# Editing an antibody Fv against a Spirochaetaceae DNA-binding protein

The target was a DNA-binding protein from Spirochaetaceae, or possibly one domain of it. The site of interest lay among the strands and loops of its C-terminal half.

Target sequence: MARAKKTEVFKNLYEKLSIEEMRVLRTELDYAIKTQVREEEKKAQEEEATKLRDTLKIHDKIKFLVKKETKEGEIVTISVDKVQVMMTGGIKKTVLYQKIIK

Starting Fv: VH: QVQLVQSGAEVKKPGASVKVSCKASGYPIEELVINWVRQAPGQGLEWMGWIFAFLGKTNYAQKVQGRVTMTADTSTSTAYMDLRSLRSDDTAVYYCARMRDDDEYDPEMNIEVWGQGTTVTVSS VL: DIVMTQTPLSLSVTPGQPASISCKSSQSDPDSDGDSYLYWYLQKPGQPPQLLIYEASNRFSGVPDRFSGSGSGTDFTLKISRVEAEDVGIYYCMQILGNQYTFGQGTKVEIK

A model of the two together, with the target as the first chain:
Amino acid sequence: MARAKKTEVFKNLYEKLSIEEMRVLRTELDYAIKTQVREEEKKAQEEEATKLRDTLKIHDKIKFLVKKETKEGEIVTISVDKVQVMMTGGIKKTVLYQKIIK
Amino acid sequence: QVQLVQSGAEVKKPGASVKVSCKASGYPIEELVINWVRQAPGQGLEWMGWIFAFLGKTNYAQKVQGRVTMTADTSTSTAYMDLRSLRSDDTAVYYCARMRDDDEYDPEMNIEVWGQGTTVTVSS
Amino acid sequence: DIVMTQTPLSLSVTPGQPASISCKSSQSDPDSDGDSYLYWYLQKPGQPPQLLIYEASNRFSGVPDRFSGSGSGTDFTLKISRVEAEDVGIYYCMQILGNQYTFGQGTKVEIK
């Protein structure tokens, strides 16, 4: 749809609404946008995680973030949404795929 | 629940060896980092090393490097600490421990478990 | 060699009064940037050590809130806001630096 046609459709819609109806519509649209953005971000994260997971193997050495610090570890387990790594000193840590440094 | 049960007391002469066992129940031993810590009579705690059988890794304290071997038998869920060339200052209570891992995402890994201790006495 | 120095080595405390134990490391962790692998243990007479505090300031499960840990780098503190009879024992700090675990000498806490 051309940009000009979409603008006219929306103008026809809200020009028929009362001010109170416009306030309700704004609230509902804000909620719908937030929900859709969250769902699209979740889907993108799941796709990225799947791609990364398929490249990882037990015993791989990886770098990852913990609170803004870069840490290193050796993969112990690989799960749908996370890995467990062993760091220096025998410390095991769970790492979400979005925290792994590519 | 994870439990660690150790072998009984040992009396040894200088120059001998001792092998202390630590049987894990409630979790596969190879998936646990098992630490060994000793305490001489009236003294503080001294770390000796750890074993992580899943990765085939051991890490020993420098003071006992060369005299200690840590192993695990996954079929019996038992970890072992073998200390050789015993001296009188090796007289201590020896503990095995699964020390807490830093894993906020897995409540089952929020575990700290110590064995009951094994007294090893080295005397001439 | 890494040395963990505890002060004081002995405390005699009136019940209900606070206690404070210091732990100082001879070296900082070169692989740490603000996180500390510093632990506090209590060993009661005739028992194995029990964990009180992990990573300097986090109370372990089931530990009363009168216990608190603080500090970073080389300087750490364990505080007991009101000492009770069950708190008697020897307190140890322990730090993981590189591949080595090092305990402090211990602090004996007794009731006056």
């Amino acid at each position: 749809m051309a940009r000009a046609k979409k603008t006219e459709v929306f103008k026809n819609l809200y020009e028929k609404l009362s001010i109170e109806e416009m306030r309700v519509l704004r609230t509902e649209l804000d909620y719908a946008i937030k929900t859709q953005v969250r769902e699209e971000e979740k889907k993108a994260q799941e796709e990225e995680a799947t791609k990364l997971r398929d490249t990882l193997k037990i015993h791989d050495k990886i770098k990852f973030l913990v609170k803004k610090e870069t840490k290193e570890g050796e993969i112990v387990t690989i799960s749908v949404d996370k890995v467990q790594v062993m760091m220096t000193g025998g410390i095991k840590k769970t790492v979400l795929y979005q925290k792994i440094i590519k | 629940q994870v439990q660690l049960v150790q072998s009984g007391a040992e009396v040894k002469k200088p120059g001998a060896s001792v092998k202390v066992s630590c049987k894990a129940s409630g979790y596969p031993i190879e998936e646990l980092v098992i630490n060994w810590v000793r305490q001489a009579p009236g003294q503080g705690l001294e770390w000796m090393g750890w074993i992580f059988a899943f990765l085939g890794k051991t890490n020993y304290a420098q003071k006992v490097q060369g005299r200690v071997t840590m192993t695990a038998d996954t079929s019996t869920s038992t970890a072992y600490m073998d200390l050789r060339s015993l001296r009188s200052d090796d007289t201590a209570v020896y503990y095995c421990a699964r020390m807490r891992d830093d894993d906020e995402y897995d409540p089952e890994m929020n575990i700290e478990v110590w064995g009951q201790g094994t007294t090893v006495t080295v005397s001439s | 060699d890494i040395v963990m120095t505890q002060t004081p080595l002995s405390l005699s405390v009136t019940p209900g009064q606070p206690a404070s134990i210091s732990c100082k490391s001879s070296q900082s962790d070169p692989d740490s940037d603000g996180d500390s692998y510093l632990y506090w243990y209590l060993q009661k007479p005739g028992q194995p050590p029990q964990l009180l505090i992990y990573e300097a300031s986090n109370r372990f499960s089931g530990v009363p809130d009168r216990f608190s840990g603080s500090g970073s780098g080389t300087d750490f503190t364990l505080k007991i806001s009101r000492v009770e009879a069950e708190d008697v024992g020897i307190y140890y700090c322990m730090q993981i630096l590189g591949n080595q675990y090092t305990f402090g000498q211990g602090t004996k806490v007794e009731i006056k």

Numbering runs sequentially along each chain, not by an antibody scheme. All structures were modelled, and every statement about binding is a prediction from those models, not a measurement.

## The VH and VL loops

The starting Fv served as the initial running best. It could not be placed reliably on the target, so its residues had no assignable contacts.

Mutant 1 changed VH L to I at position 32, VH F to W at position 52 and VL Y to E at position 101. It was predicted to bind more weakly than the start, and its placement remained uncertain.

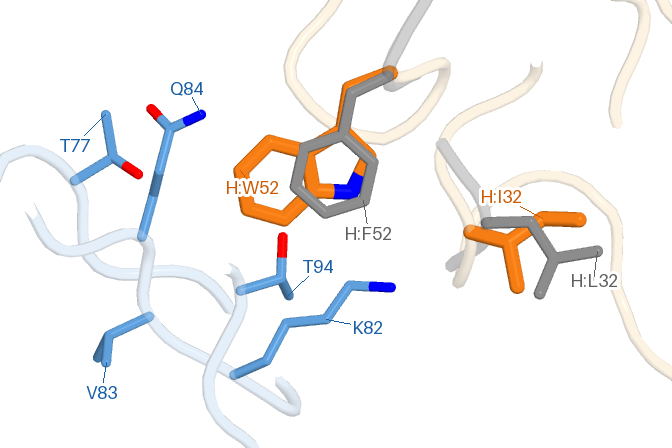
VH edits 32 and 52 near target T77, K82, V83, Q84 and T94, with the old binder overlaid on the new pose (old side chains gray, new orange, target blue). The close-ups each come from a single predicted structure, whose polar contacts are dashed; the text counts only contacts that most of the models share.

Mutant 2 combined VH L to F at position 55 with VL D to I at position 35 and Y to K at position 37. The calculation disfavored it and offered no dependable pose to explain why.

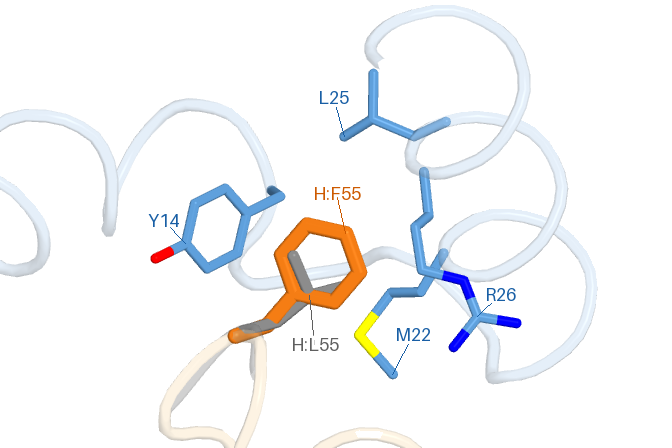
VH L to F at position 55 near target Y14, M22, L25 and R26, with the old binder overlaid.

Mutant 3 carried VH F to W at position 54, VH D to I at position 103 and VL S to E at position 32. It came out behind in the prediction, again without trustworthy contacts.

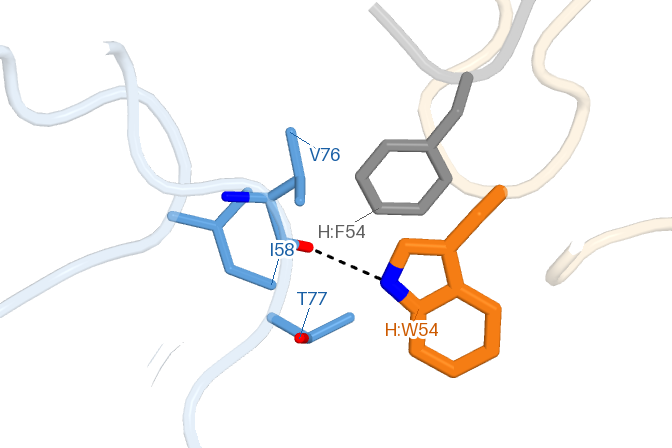
VH F to W at position 54 beside target I58, V76 and T77.

Mutant 4 joined VH Y to W at position 105 with VL I to Q at position 96 and G to S at position 98. These edits were predicted to impair binding, and the pose stayed unresolved.

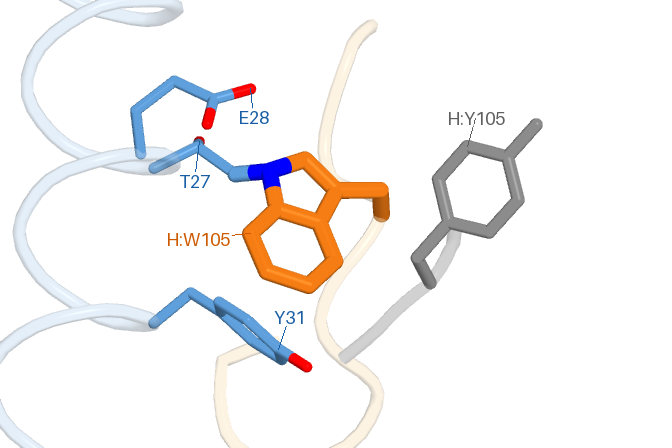
VH Y to W at position 105 near target T27, E28 and Y31, with the old binder overlaid.

## CDR-H2, CDR-H3 and CDR-L3

Mutant 5 altered VH alone: F to R at position 52, D to G at position 102 and D to E at position 103. It was expected to be a weaker binder than the start and had no settled placement.

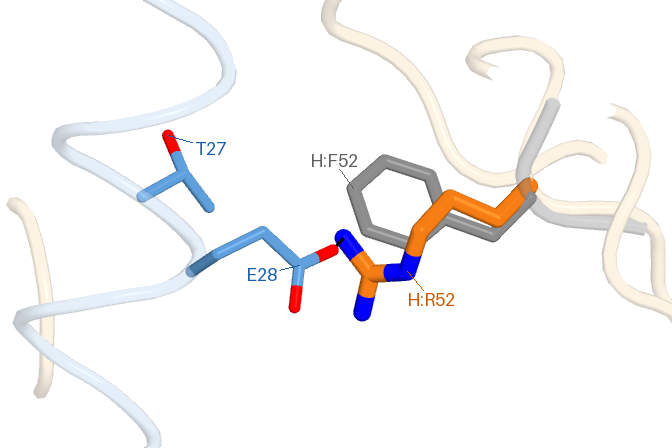
VH F to R at position 52 near target T27 and E28, with the old binder overlaid.

Mutant 6 made a single edit, VH L to R at position 55. It was disfavored by the calculation. This suggested a preference for leucine over a long, charged side chain, though no reliable contacts showed why.

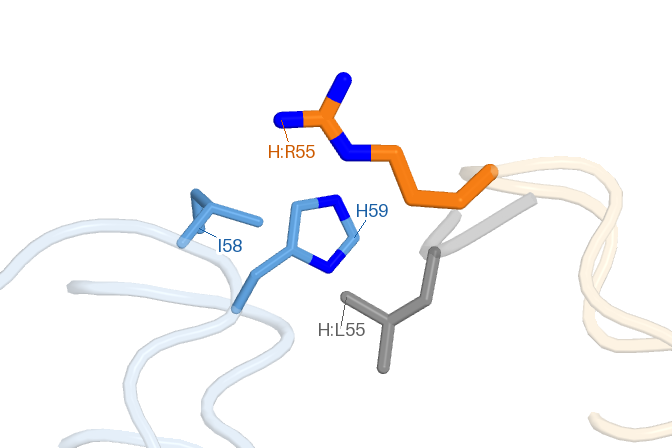
VH L to R at position 55 near target I58 and H59, with the old binder overlaid.

Mutant 7 introduced small hydroxyl residues: VH W to T at position 50, VL N to S at position 99 and VL Y to T at position 101. Weaker binding was predicted, with the interface still undefined.

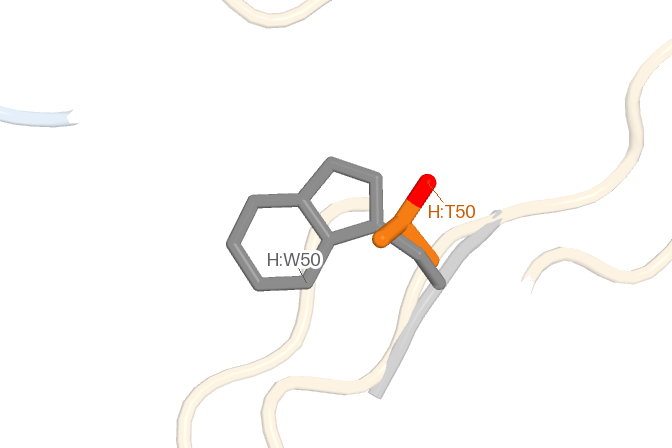
VH W to T at position 50, with the old binder overlaid and no target residue near enough to draw.

Mutant 8 replaced VH aromatics: F to N at position 52, F to Y at position 54 and Y to R at position 105. The prediction put it behind the start, in a pose too uncertain to interpret.

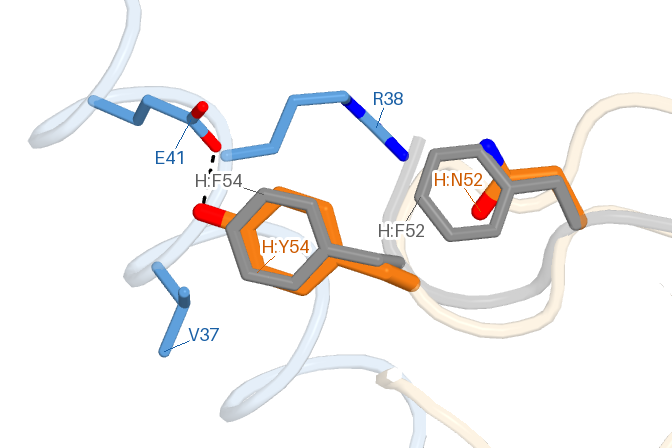
VH edits 52 and 54 near target V37, R38 and E41, with the old binder overlaid.

Mutant 9 changed VH D to T at position 102, VH E to N at position 104 and VL Y to R at position 101. It was predicted to improve binding and became the running best.

An interface could now be read. VH T102 rested against target K92, and VL R101 hydrogen-bonded to the backbone of target G89, while VH N104 made no lasting contact. Arginine's reach and hydrogen-bond donors plausibly suited the exposed backbone of a glycine loop, but the edits' contributions could not be separated.

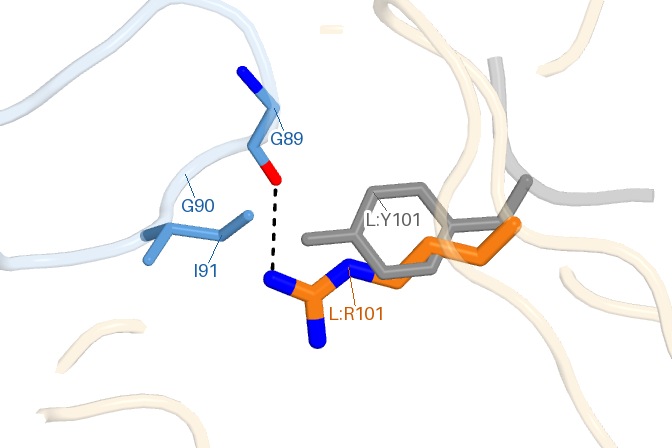
VL Y to R at position 101 beside target G89, G90 and I91.

Mutant 10 changed only VH F to K at position 54, where the ring had lain against target I58 and V76. It came out far ahead in the prediction and was carried forward.

VH K54 still touched target V76 and added hydrogen bonds to that residue's backbone and to target T77. Elsewhere, VH L55 reached target V76, and VH E108 formed a salt bridge with target K92. Lysine probably suited this strand because its hydrocarbon stem preserved packing while its amine offered hydrogen bonds that a phenyl ring could not.

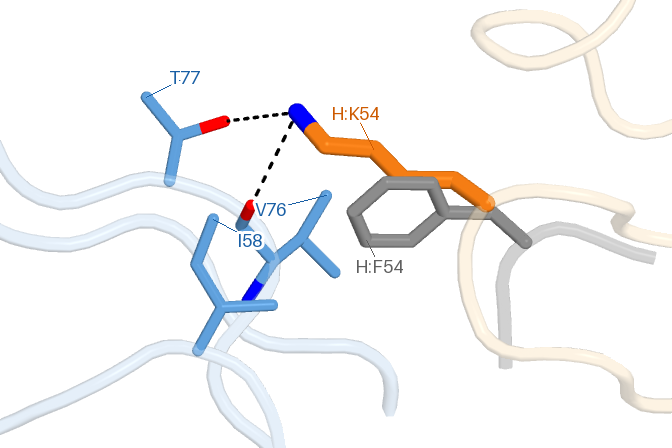
VH F to K at position 54 beside target I58, V76 and T77.

Mutant 11 combined VH Y to F at position 105, VH D to N at position 106 and VL N to D at position 99. VH Y105 had touched target T94, VH D106 had hydrogen-bonded to target Q84, and VL N99 had grazed target T88 and G89. The calculation favored the mutant, making it the running best.

VH F105 lay across target T77, K82, V83, Q84 and T94. VH N106 had no persistent partner, and VL D99 stayed peripheral. VH D101 gained packing and a salt bridge with target K92, and VH T102 met target I91. In exchange, VH E31 lost its backbone hydrogen bond to target K92, and VH W50 lost its contact with target M86 and its hydrogen bond to G89. Broader ring packing and the new charge pair may have outweighed those losses.

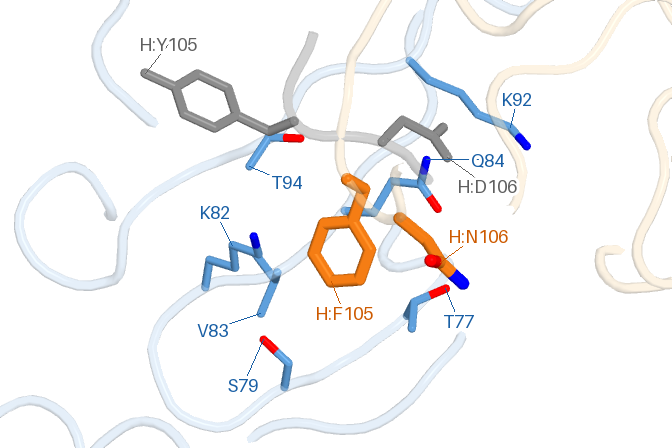
VH edits 105 and 106 among target T77, S79, K82, V83, Q84, K92 and T94.

## Around target V76, M86 and G89

Mutant 12 changed VH F to I at position 52, K to R at position 54 and D to N at position 101. VH F52 had covered target V76, M86 and K92, VH K54 had packed and hydrogen-bonded at target V76, and VH D101 had paired with target K92. The mutant was predicted to bind far more weakly than the running best. It could no longer be placed reliably. Losing the ring or the acid could explain this, and arginine's own effect remained unknown.

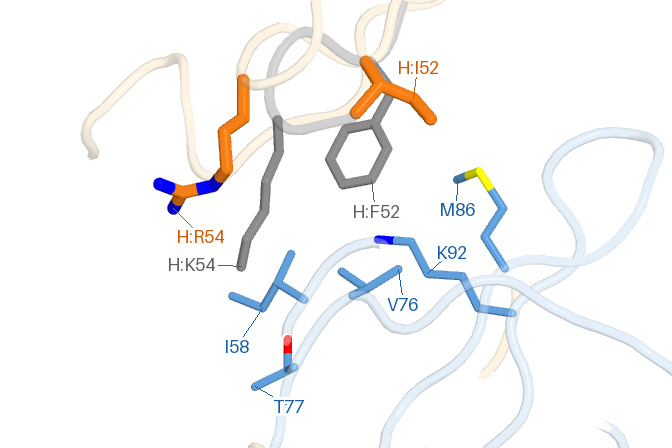
VH edits 52 and 54, laid onto the earlier pose beside target I58, V76, T77, M86 and K92.

Mutant 13 carried VH L to R at position 55, VH N to K at position 59 and VL R to Y at position 101. VH L55 had nestled against target H59, E74 and M86, while VH N59 had brushed target G89 and VL R101 had hydrogen-bonded to its backbone. The calculation strongly disfavored this set, and no dependable pose survived. Arginine at VH 55 had already been disfavored alone, and removing VL R101 may have added to the cost.

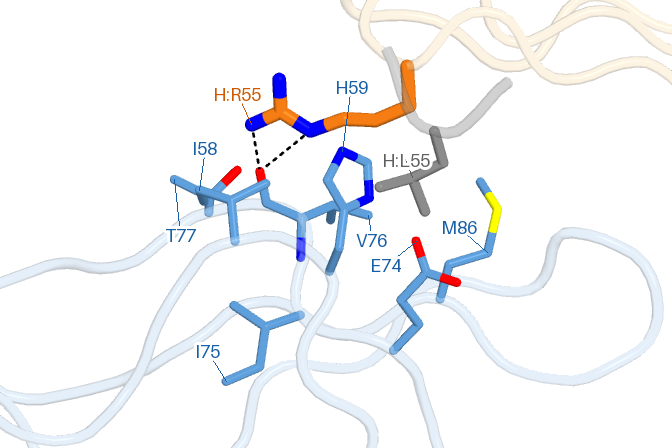
VH L to R at position 55 among target I58, H59, E74, V76 and M86.

Mutant 14 changed VH V to Y at position 33, VL D to S at position 35 and VL D to E at position 99. VH V33 had lightly touched target M86 and K92, VL D35 had formed a salt bridge with target K93, and VL D99 had skimmed target T88 and G89. It was expected to be a much weaker binder. With its placement uncertain, crowding by tyrosine and loss of the salt bridge were only possible explanations.

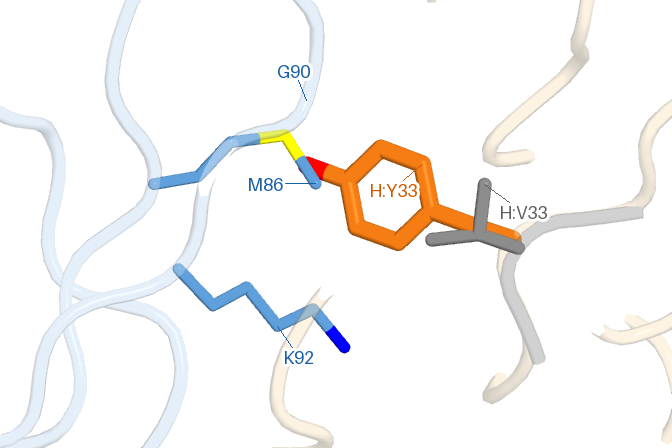
VH V to Y at position 33, laid onto the earlier pose beside target M86, G90 and K92.

## The strands carrying target Q84 and T94

Mutant 15 combined VH T to D at position 102, VH F to Y at position 105 and VL D to G at position 33. VH T102 had engaged target I91 and the K92 backbone, and VH F105 had covered the patch around target Q84. VL D33 had touched target V66 and paired with K93. The mutant fell behind the running best in the prediction.

VH D102 hydrogen-bonded to target Q84 and touched K92. VH Y105 kept the ring contacts and added hydrogen bonds, while VL G33 merely grazed target E69. VH E31, W50 and L55 regained contacts, but VH D101 lost target K92 and VH D103 lost its hydrogen bond to target Q84. The missing salt bridges may have cost more than the new contacts returned.

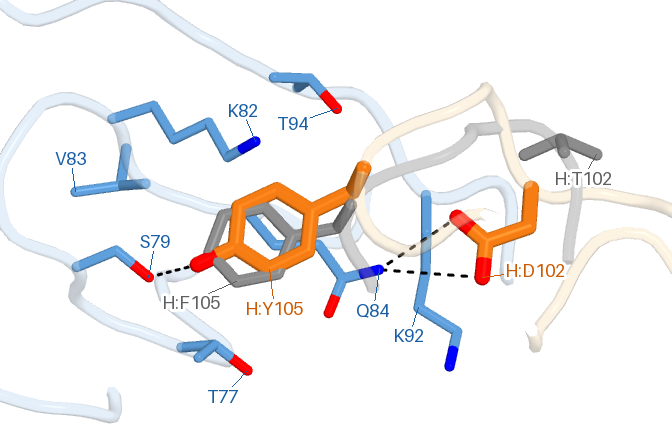
VH edits 102 and 105 among target T77, S79, K82, V83, Q84, K92 and T94.

Mutant 16 isolated VH F to Y at position 105, whose ring had contacted target T77, K82, V83, Q84 and T94. This edit was predicted to impair binding and was not kept.

Tyrosine retained those contacts and hydrogen-bonded to target S79 and, through its backbone, T94. VH W50, L55 and D103 also gained packing. However, VH T102 lost target I91, and VL Y37 lost its hydrogen bond to target K93. The contacts did not clearly explain the outcome, though the hydroxyl may have shifted neighbouring loops or been costly to remove from water.

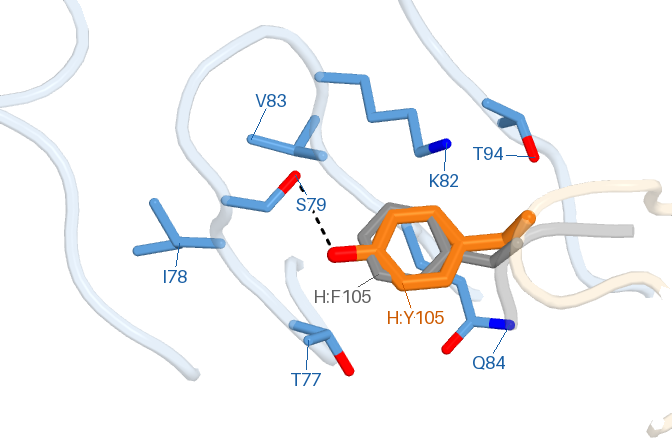
VH F to Y at position 105 among target T77, I78, S79, K82, V83, Q84 and T94.

## The whole interface

Mutant 11 was the overall best, far ahead of the start in the prediction, although confidence in its interface was only moderate. It retained VH K54, T102, N104, F105 and N106, with VL D99 and R101.

Final Fv: VH: QVQLVQSGAEVKKPGASVKVSCKASGYPIEELVINWVRQAPGQGLEWMGWIFAKLGKTNYAQKVQGRVTMTADTSTSTAYMDLRSLRSDDTAVYYCARMRDTDNFNPEMNIEVWGQGTTVTVSS VL: DIVMTQTPLSLSVTPGQPASISCKSSQSDPDSDGDSYLYWYLQKPGQPPQLLIYEASNRFSGVPDRFSGSGSGTDFTLKISRVEAEDVGIYYCMQILGDQRTFGQGTKVEIK

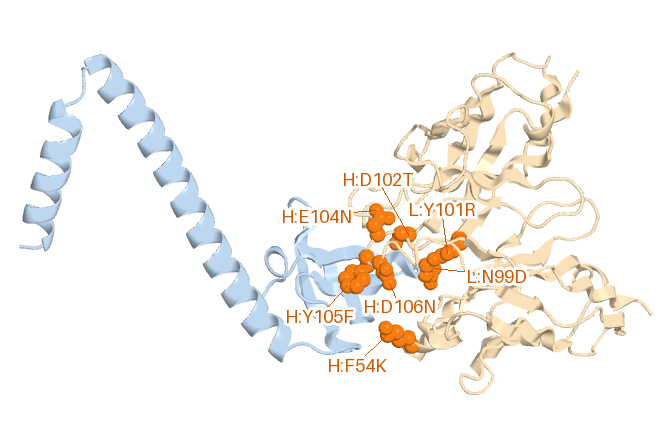
The final complex, with the target pale blue, the binder pale orange and side chains differing from the start as orange spheres.

The predictions favored lysine over phenylalanine at VH 54, by the target V76 backbone, and phenylalanine over tyrosine at VH 105, across the strands around target Q84. Leucine was preferred to arginine at VH 55. Single edits supported these choices.

Other preferences rested on combined edits and modelled contacts. They pointed to aromatics at VH 50 and 52 against target G89, G90, V76 and M86, threonine at VH 102 by target I91, and arginine at VL 101 reaching the G89 backbone. Aspartates suited VH 101 opposite target K92, VL 33 and 35 opposite target K93, and VH 103 by target Q84 and T94.

The calculations argued against combinations that removed these acids or rings, or added bulk at VH 33. Extra hydrogen bonds alone did not ensure tighter predicted binding.